# Mutating a nanobody against an ASCH domain

The target was an ASCH domain-containing protein, possibly one domain of a longer chain. The site lay mostly on its β-strands, where leucines and aromatic residues sat beside charged side chains.

Target sequence: MKEHRLKTWPEYFQAVVDGSKTFEIRENDRDYQVGDNLLLLEWDPKVEKYTGDLISRKVTYMTDFAQRPGFVVMGIKPWEYGEQP

Starting nanobody: QVQLVESGGGLVQAGGSLRLSCAASGRTFSRLDMGWFRQAPGKEREFVAAITAVFGTTYYADSVKGRFTISRDNAKNTVYLQMNSLKPEDTAVYYCAAKELYEEENFNEKDVDYWGQGTQVTVSS

Modelled complex:
């Protein structure tokens, strides 16, 4: 299992926090795998700074079906404390 | 602001073991990447081990893999370095280091935000 840190724009970050967004679509330049841990770091592109907020997730499912070349859809769930990397 | 205080250094025979502790004071220990660097006399400071915030992913320099174990206890705001099978080459001042969370996962010396004062480890033949 790997750990990935991802800049996440405020609108999308808040959707993950409130539970309405249960997936991530990203260019797969980091070799994502099911079981990997994601740390979403809220990052405001208007001021180019981290806000200081973060949320953790685990990748539960992946597919590139119907995506632009190089992109993947990752299903994500809350990361449960005590799981090993 | 974070302050880091190392303890547990000392003199030990080759083949022996030693555990270093680094107590952090200040807010947000659970959101800091923590690590250890060391500097032997006449050498540049080098990376030893790191443990990430949140997930606790560990990284080791090749020279210590299999012998050293980094761990953290967020309830005690403390990071540990268990050093086993010590060699004279491990003799150095060991520094606790902490880094705020950024997209960069690597624990590079230039990205360290907070340093401890260092604790001497001396391994005799």
């Amino acid at each position: 299992m790997k750990e990935h840190r991802l800049k996440t724009w405020p609108e999308y970050f808040q959707a993950v926090v409130d539970g309405s967004k249960t997936f991530e679509i990203r260019e797969n330049d980091r070799d994502y795998q099911v079981g990997d841990n994601l740390l979403l770091l809220e990052w405001d592109p208007k001021v180019e700074k981290y806000t200081g907020d973060l949320i953790s997730r685990k990748v539960t499912y992946m597919t590139d079906f119907a995506q632009r070349p190089g992109f993947v859809v990752m299903g994500i769930k809350p990361w449960e404390y005590g799981e090993q990397p | 602001q974070v302050q880091l205080v190392e303890s547990g250094g000392g003199l030990v025979q080759a083949g022996g073991s030693l555990r270093l502790s680094c107590a952090a004071s200040g807010r947000t220990f659970s959101r800091l990447d923590m690590g250890w660097f060391r500097q032997a006399p006449g050498k540049e400071r080098e990376f030893v081990a790191a443990i990430t915030a949140v997930f606790g992913t560990t990284y080791y320099a090749d020279s210590v893999k299999g012998r050293f174990t980094i761990s953290r206890d967020n309830a005690k705001n403390t990071v540990y370095l268990q050093m086993n099978s010590l060699k004279p080459e491990d003799t150095a001042v060991y520094y606790c280091a902490a880094k705020e969370l950024y997209e960069e996962e690597n624990f590079n010396e230039k990205d360290v935000d907070y340093w401890g004062q260092g604790t001497q480890v001396t391994v005799s033949s």

Every structure and outcome here came from computation, and none was measured in a lab. Residues are numbered sequentially along each chain, without an antibody numbering scheme. Each round started from the best design so far, and its mutations were dropped unless noted as kept.

## CDR2 and CDR3 against the strands

Round 1 made F55G in CDR2, where Phe55 lay against target Glu3, Asn37, Leu38, Leu39, Ser56 and Trp79. Against the starting design, it was predicted to lose heavily on binding. No reliable bound arrangement emerged. Glycine removed a broad nonpolar surface and added backbone freedom, so the loop had probably lost an anchor.

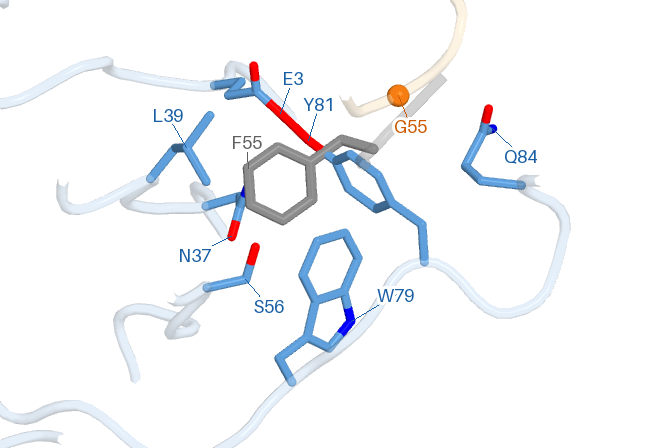
F55G near target Glu3, Leu39 and Trp79, with the old side chain in gray, the new residue in orange and the target in blue. The close-ups each come from a single predicted structure, whose polar contacts are dashed; only those that persist from model to model count as bonds in the text.

Round 2 paired T57E in CDR2 with L101T in CDR3. Thr57 had hydrogen-bonded to target Glu3, while Leu101 only grazed target Arg5, Leu39 and Leu54. The predicted effect on affinity was severely detrimental, and the binder could not be placed with confidence. Repulsion between the new glutamate and target Glu3 was plausible, though L101T may have contributed.

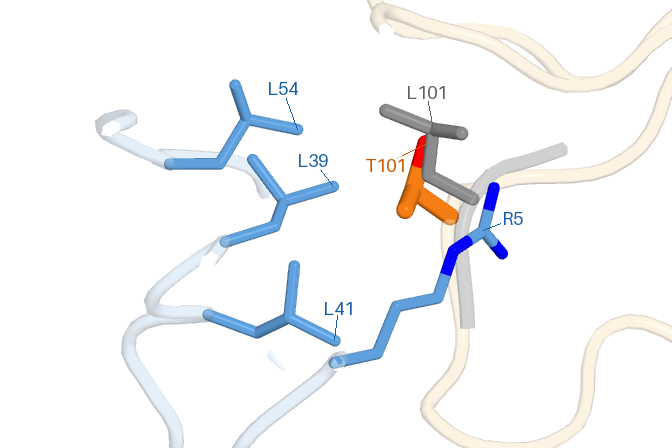
L101T beside target Arg5, Leu39, Leu41 and Leu54.

Round 3 combined V54E and F55N in CDR2 with E105D in CDR3. Val54 had touched target Leu39, part of the patch under the binder's Phe55, and Glu105 had rested on target Arg5 and hydrogen-bonded to its backbone. Afterward, the binder was expected to bind far more loosely, with no dependable pose. Polar groups probably suited the leucine surface poorly, but the three effects could not be separated.

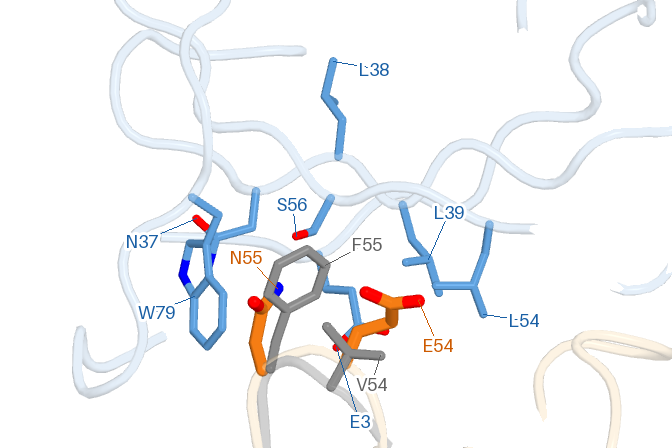
F55N and V54E laid onto the earlier pose, near target Glu3, Leu39 and Trp79.

## CDR3 and CDR1 around the rim

Round 4 made N106P, at a CDR3 position with no lasting target contact. The modelled complex showed improved binding, and the mutation was kept. Pro106 made no steady contact either, so contacts did not explain the gain. Proline restricts the backbone and may have helped hold the loop in a binding shape.

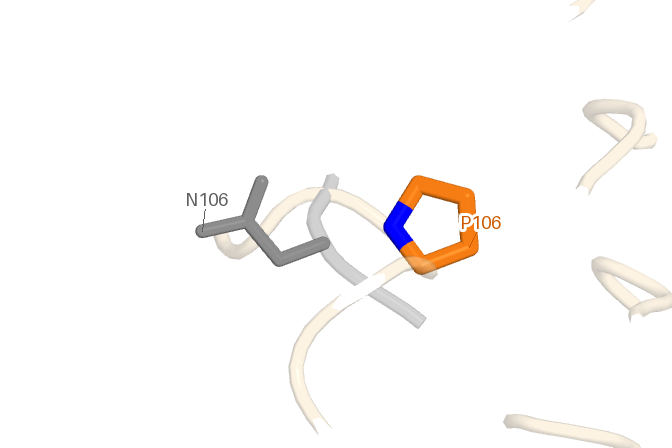
N106P, with no target residue close enough to draw.

Round 5 made R31W in CDR1. Arg31 had hydrogen-bonded to the backbone of target Gly52 and leaned on target Leu54. The prediction for binding was unfavorable. Trp31 still reached the leucine but lacked the hydrogen bond, suggesting that nonpolar bulk could not replace arginine's flexible donor group.

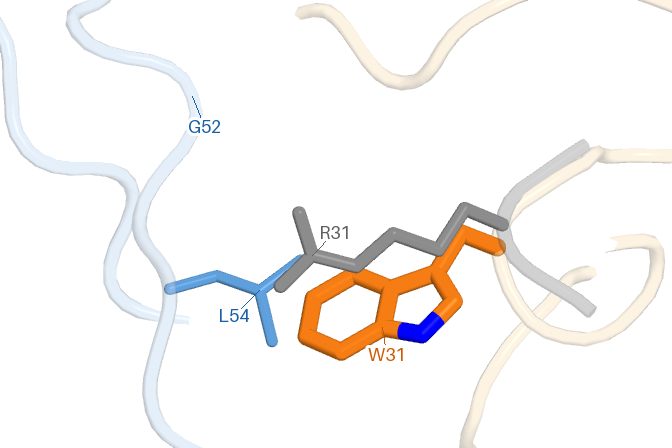
R31W next to target Gly52 and Leu54.

## The loops around target Glu3 and Arg5

Round 6 brought T52Y in CDR2 together with E104D and V112Y in CDR3. Thr52 had touched and hydrogen-bonded to target Glu3, Glu104 had used its backbone to hydrogen-bond to target Arg5, and Val112 had no steady contact. Binding was predicted to improve, and all three were kept.

Tyr52 lay against both target Glu3 and Arg5, Asp104 formed a salt bridge with that arginine, and Tyr112 made no lasting contact. Binder Glu103 also gained a hydrogen bond to the backbone of target Lys7. Wider packing and charge pairing could each have helped, but no mutation was isolated.

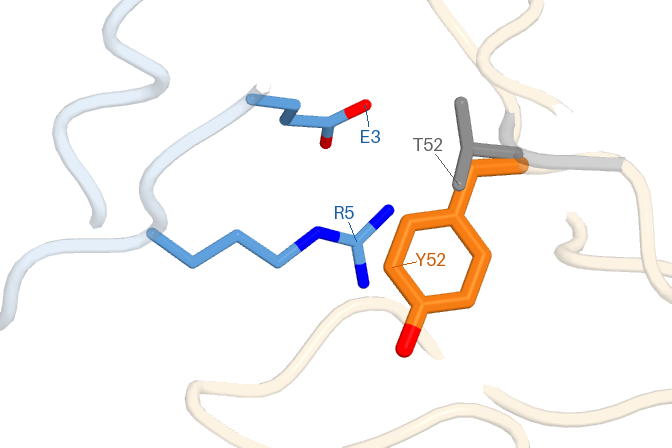
T52Y with target Glu3 and Arg5.

Round 7 made K99R and Y102F in CDR3. Lys99 had sat near the similarly charged target Arg5. Tyr102 had touched target Tyr50 and hydrogen-bonded through its own backbone to target Arg5. Against the best design so far, the pair lost badly on predicted binding.

Arg99 left the like charges close together. Phe102 retained the backbone bond but lost the tyrosine contact, and binder Asp104 lost its salt bridge. Two conservative swaps had apparently been enough to disturb the loop's fit.

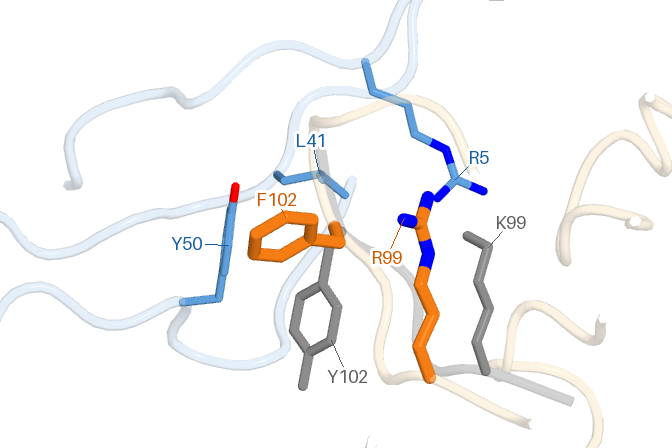
Y102F and K99R near target Arg5, Leu41 and Tyr50.

Round 8 combined the CDR2 reversion Y52T with L101V and E103N in CDR3. Tyr52 had covered target Glu3 and Arg5, and Leu101 had touched that arginine. Glu103 had contacted target Arg5, with a salt bridge to target Arg30 and hydrogen bonds to target Lys7 and Tyr50. Essentially no effect on affinity was expected, so the variant was set aside.

Asn103 only brushed target Arg5, and that arginine lost its bonds to binder Tyr102 and Asp104. In exchange, Thr52 regained its hydrogen bond, the Val101 backbone bonded to target Arg5, and Tyr102 reached target Leu41. The gains and losses may have cancelled.

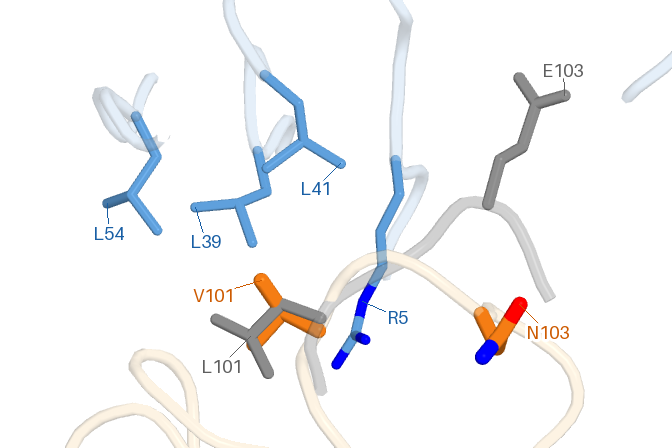
E103N and L101V near target Arg5, Leu39, Leu41 and Leu54, with the old binder laid onto the new pose.

Round 9 paired E100S with E103N in CDR3. Glu100 had no steady target contact, whereas Glu103 held the network just described. With these mutations, the binder was predicted to bind tighter, and both were kept.

Neither new side chain held onto the target, but their neighbors rearranged. Binder Leu101 took over from Tyr102 in bonding to target Arg5 through its backbone, and it lay against target Leu41 and Leu54. Tyr102 also reached target Leu41, while Asp104 lost its salt bridge. Better nonpolar packing may have outweighed the lost charge pairs, which often contribute little when exposed to water.

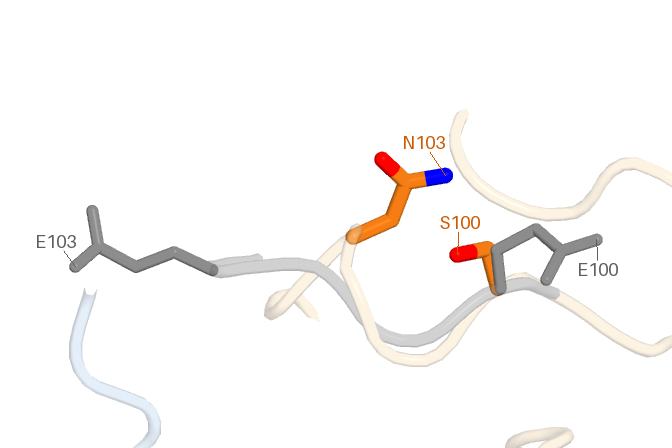
E103N and E100S, with the old binder laid onto the new pose and no target residue near enough to draw.

## The target's leucine surface

Round 10 made V54L and T57M in CDR2. Val54 had touched target Leu39, and Thr57 had rested on target Glu3 and hydrogen-bonded to it. The computed binding was greatly impaired, and no trustworthy pose remained. Both replacements were longer, and methionine lacked the hydroxyl, so crowding or a lost hydrogen bond could have been responsible.

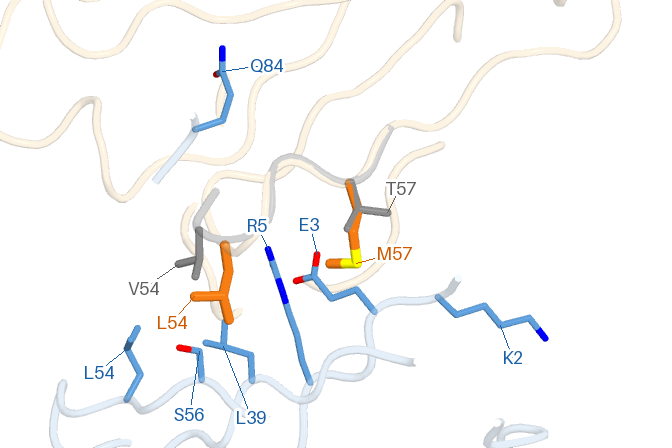
V54L and T57M laid onto the earlier pose, near target Glu3, Arg5 and Leu39.

Round 11 combined S30K in CDR1 with L101R and Y102I in CDR3. Ser30 had no lasting contact, while Leu101 and Tyr102 together covered target Leu41, Tyr50 and Leu54. The binding prediction was strongly unfavorable.

The binder shifted, leaving Lys30 without a partner, Arg101 skimming target Tyr50 and Ile102 on target Leu41. Binder Asn103 picked up target Arg5 and Tyr50, but binder Arg31 and Phe55 lost some packing. Putting a positive charge on a nonpolar patch beside target Arg5 was one likely cost.

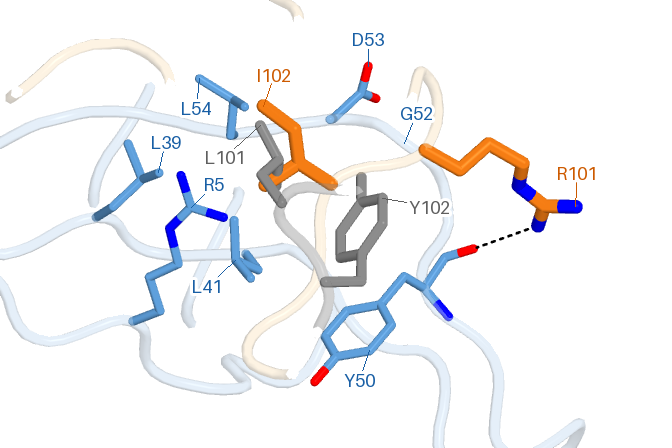
Y102I and L101R among target Arg5, Leu41, Tyr50 and Leu54.

Round 12 made Y52T in CDR2 with K99M and L101I in CDR3. Tyr52 had covered target Glu3 and Arg5, Lys99 had sat near that arginine, and Leu101 had lain on target Leu41 and Leu54. The predicted result was an impairment of binding.

Met99 removed the like-charge pairing and Thr52 hydrogen-bonded to target Glu3. Ile101 retained the backbone bond but lay against target Arg5 instead of the leucines, and binder Thr57 and Asp104 lost packing. Any electrostatic relief seemed too small to offset the poorer fit.

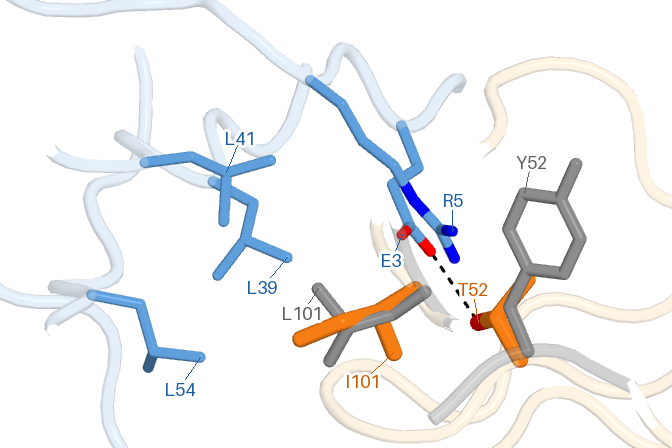
L101I and Y52T with target Glu3, Arg5, Leu41 and Leu54.

Round 13 made V54Y and Y59F in CDR2. Val54 had contacted target Leu39, and Tyr59 had no steady partner. The variant was predicted to fall far behind the best design so far on binding. In a shifted pose, Tyr54 reached target Tyr81 and Gly82, while binder Arg31 came off target Leu54 and binder Tyr52 came off target Glu3. The ring was probably too large for the valine's place, although Y59F was not tested separately.

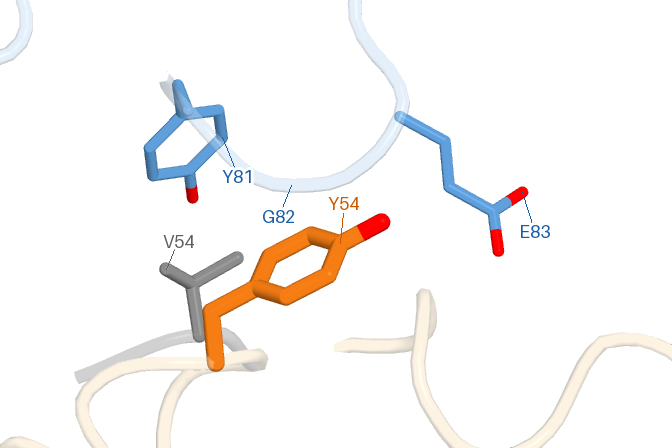
V54Y near target Tyr81, Gly82 and Glu83, with the old binder laid onto the new pose.

Round 14 made L101V alone, at the CDR3 residue that bonded to target Arg5 and covered target Leu41 and Leu54. The expected effect on affinity was highly detrimental. Val101 held no steady contact, suggesting that the shorter, β-branched side chain could not reach the leucines. The same mutation had been part of the tie in round 8, so its cost apparently depended on the surrounding sequence.

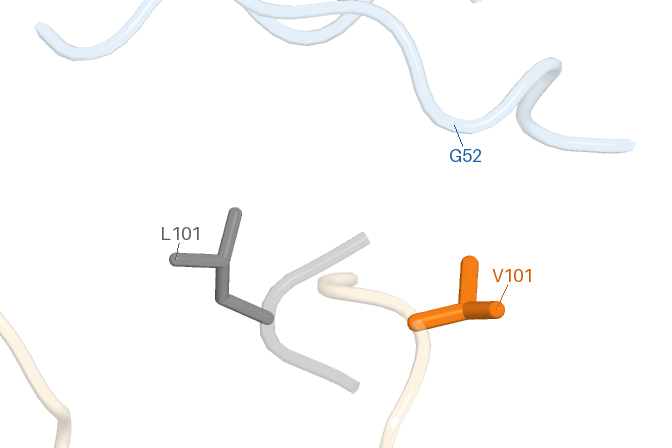
L101V with target Gly52, the old binder laid onto the new pose.

## CDR1 and CDR2 across the strands

Round 15 combined D33E in CDR1 with V54A and Y59T in CDR2. Asp33 had formed a salt bridge with target Arg5, Val54 had touched target Leu39, and Tyr59 had no lasting contact. The binder was predicted to bind much more weakly, and its placement became uncertain. A longer acid may have misaligned the salt bridge, and alanine may have left a gap, but neither was isolated.

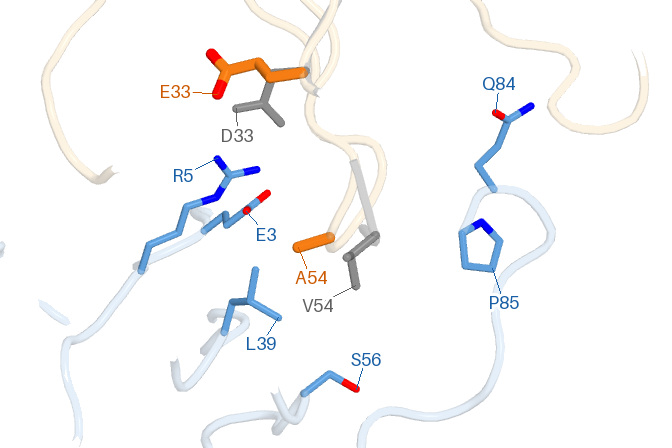
V54A and D33E laid onto the earlier pose, near target Glu3, Arg5 and Leu39.

Round 16 made Y52E, V54D and F55H, at CDR2 residues that together covered target Glu3, Arg5 and the patch around target Leu39 and Trp79. The modelled complex showed sharply impaired binding, with no convincing pose. The likely explanation was the loss of nonpolar surface, compounded by new acids near target Glu3.

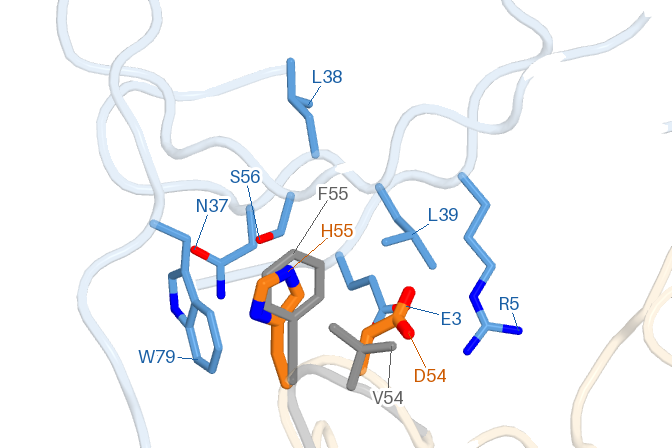
F55H and V54D laid onto the earlier pose, near target Glu3, Leu39 and Trp79.

## The whole interface

The best design overall came from round 9. It carried T52Y, E100S, E103N, E104D, N106P and V112Y, and was predicted to bind far better than the start, with a confidently modelled interface.

Final sequence: QVQLVESGGGLVQAGGSLRLSCAASGRTFSRLDMGWFRQAPGKEREFVAAIYAVFGTTYYADSVKGRFTISRDNAKNTVYLQMNSLKPEDTAVYYCAAKSLYNDEPFNEKDYDYWGQGTQVTVSS

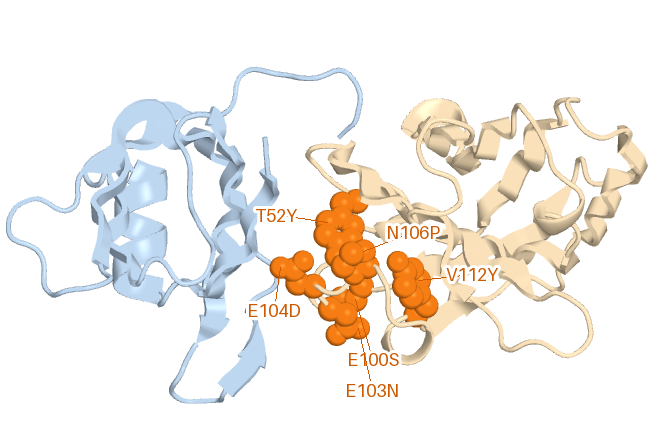
The final complex, with the target in pale blue, the binder in pale orange and the side chains that differ from the start as orange spheres.

The predictions favored closely fitted nonpolar side chains over the target's leucines. Single mutations gave the clearest support to the binder's aromatic Phe55, to Leu101 in the final CDR3, and to Arg31 as a hydrogen-bond donor at the rim. They also favored Pro106, away from the contact surface.

Evidence for other binder positions came from combined mutations. The favored design had compact Val54 on target Leu39, Tyr102 on target Leu41 and Tyr50, and Tyr52 across target Glu3 and Arg5. It met those two charges with Thr57 as a small hydrogen-bonding partner and Asp33 as a short acid, while binder positions 100 and 103 were neutral and polar.

The predictions argued against putting charged or polar residues on the leucine surface, adding acids near target Glu3, or resizing binder Val54. They also gave no reason to preserve every salt bridge, since the best design gave up some as its CDR3 settled onto the target's leucines.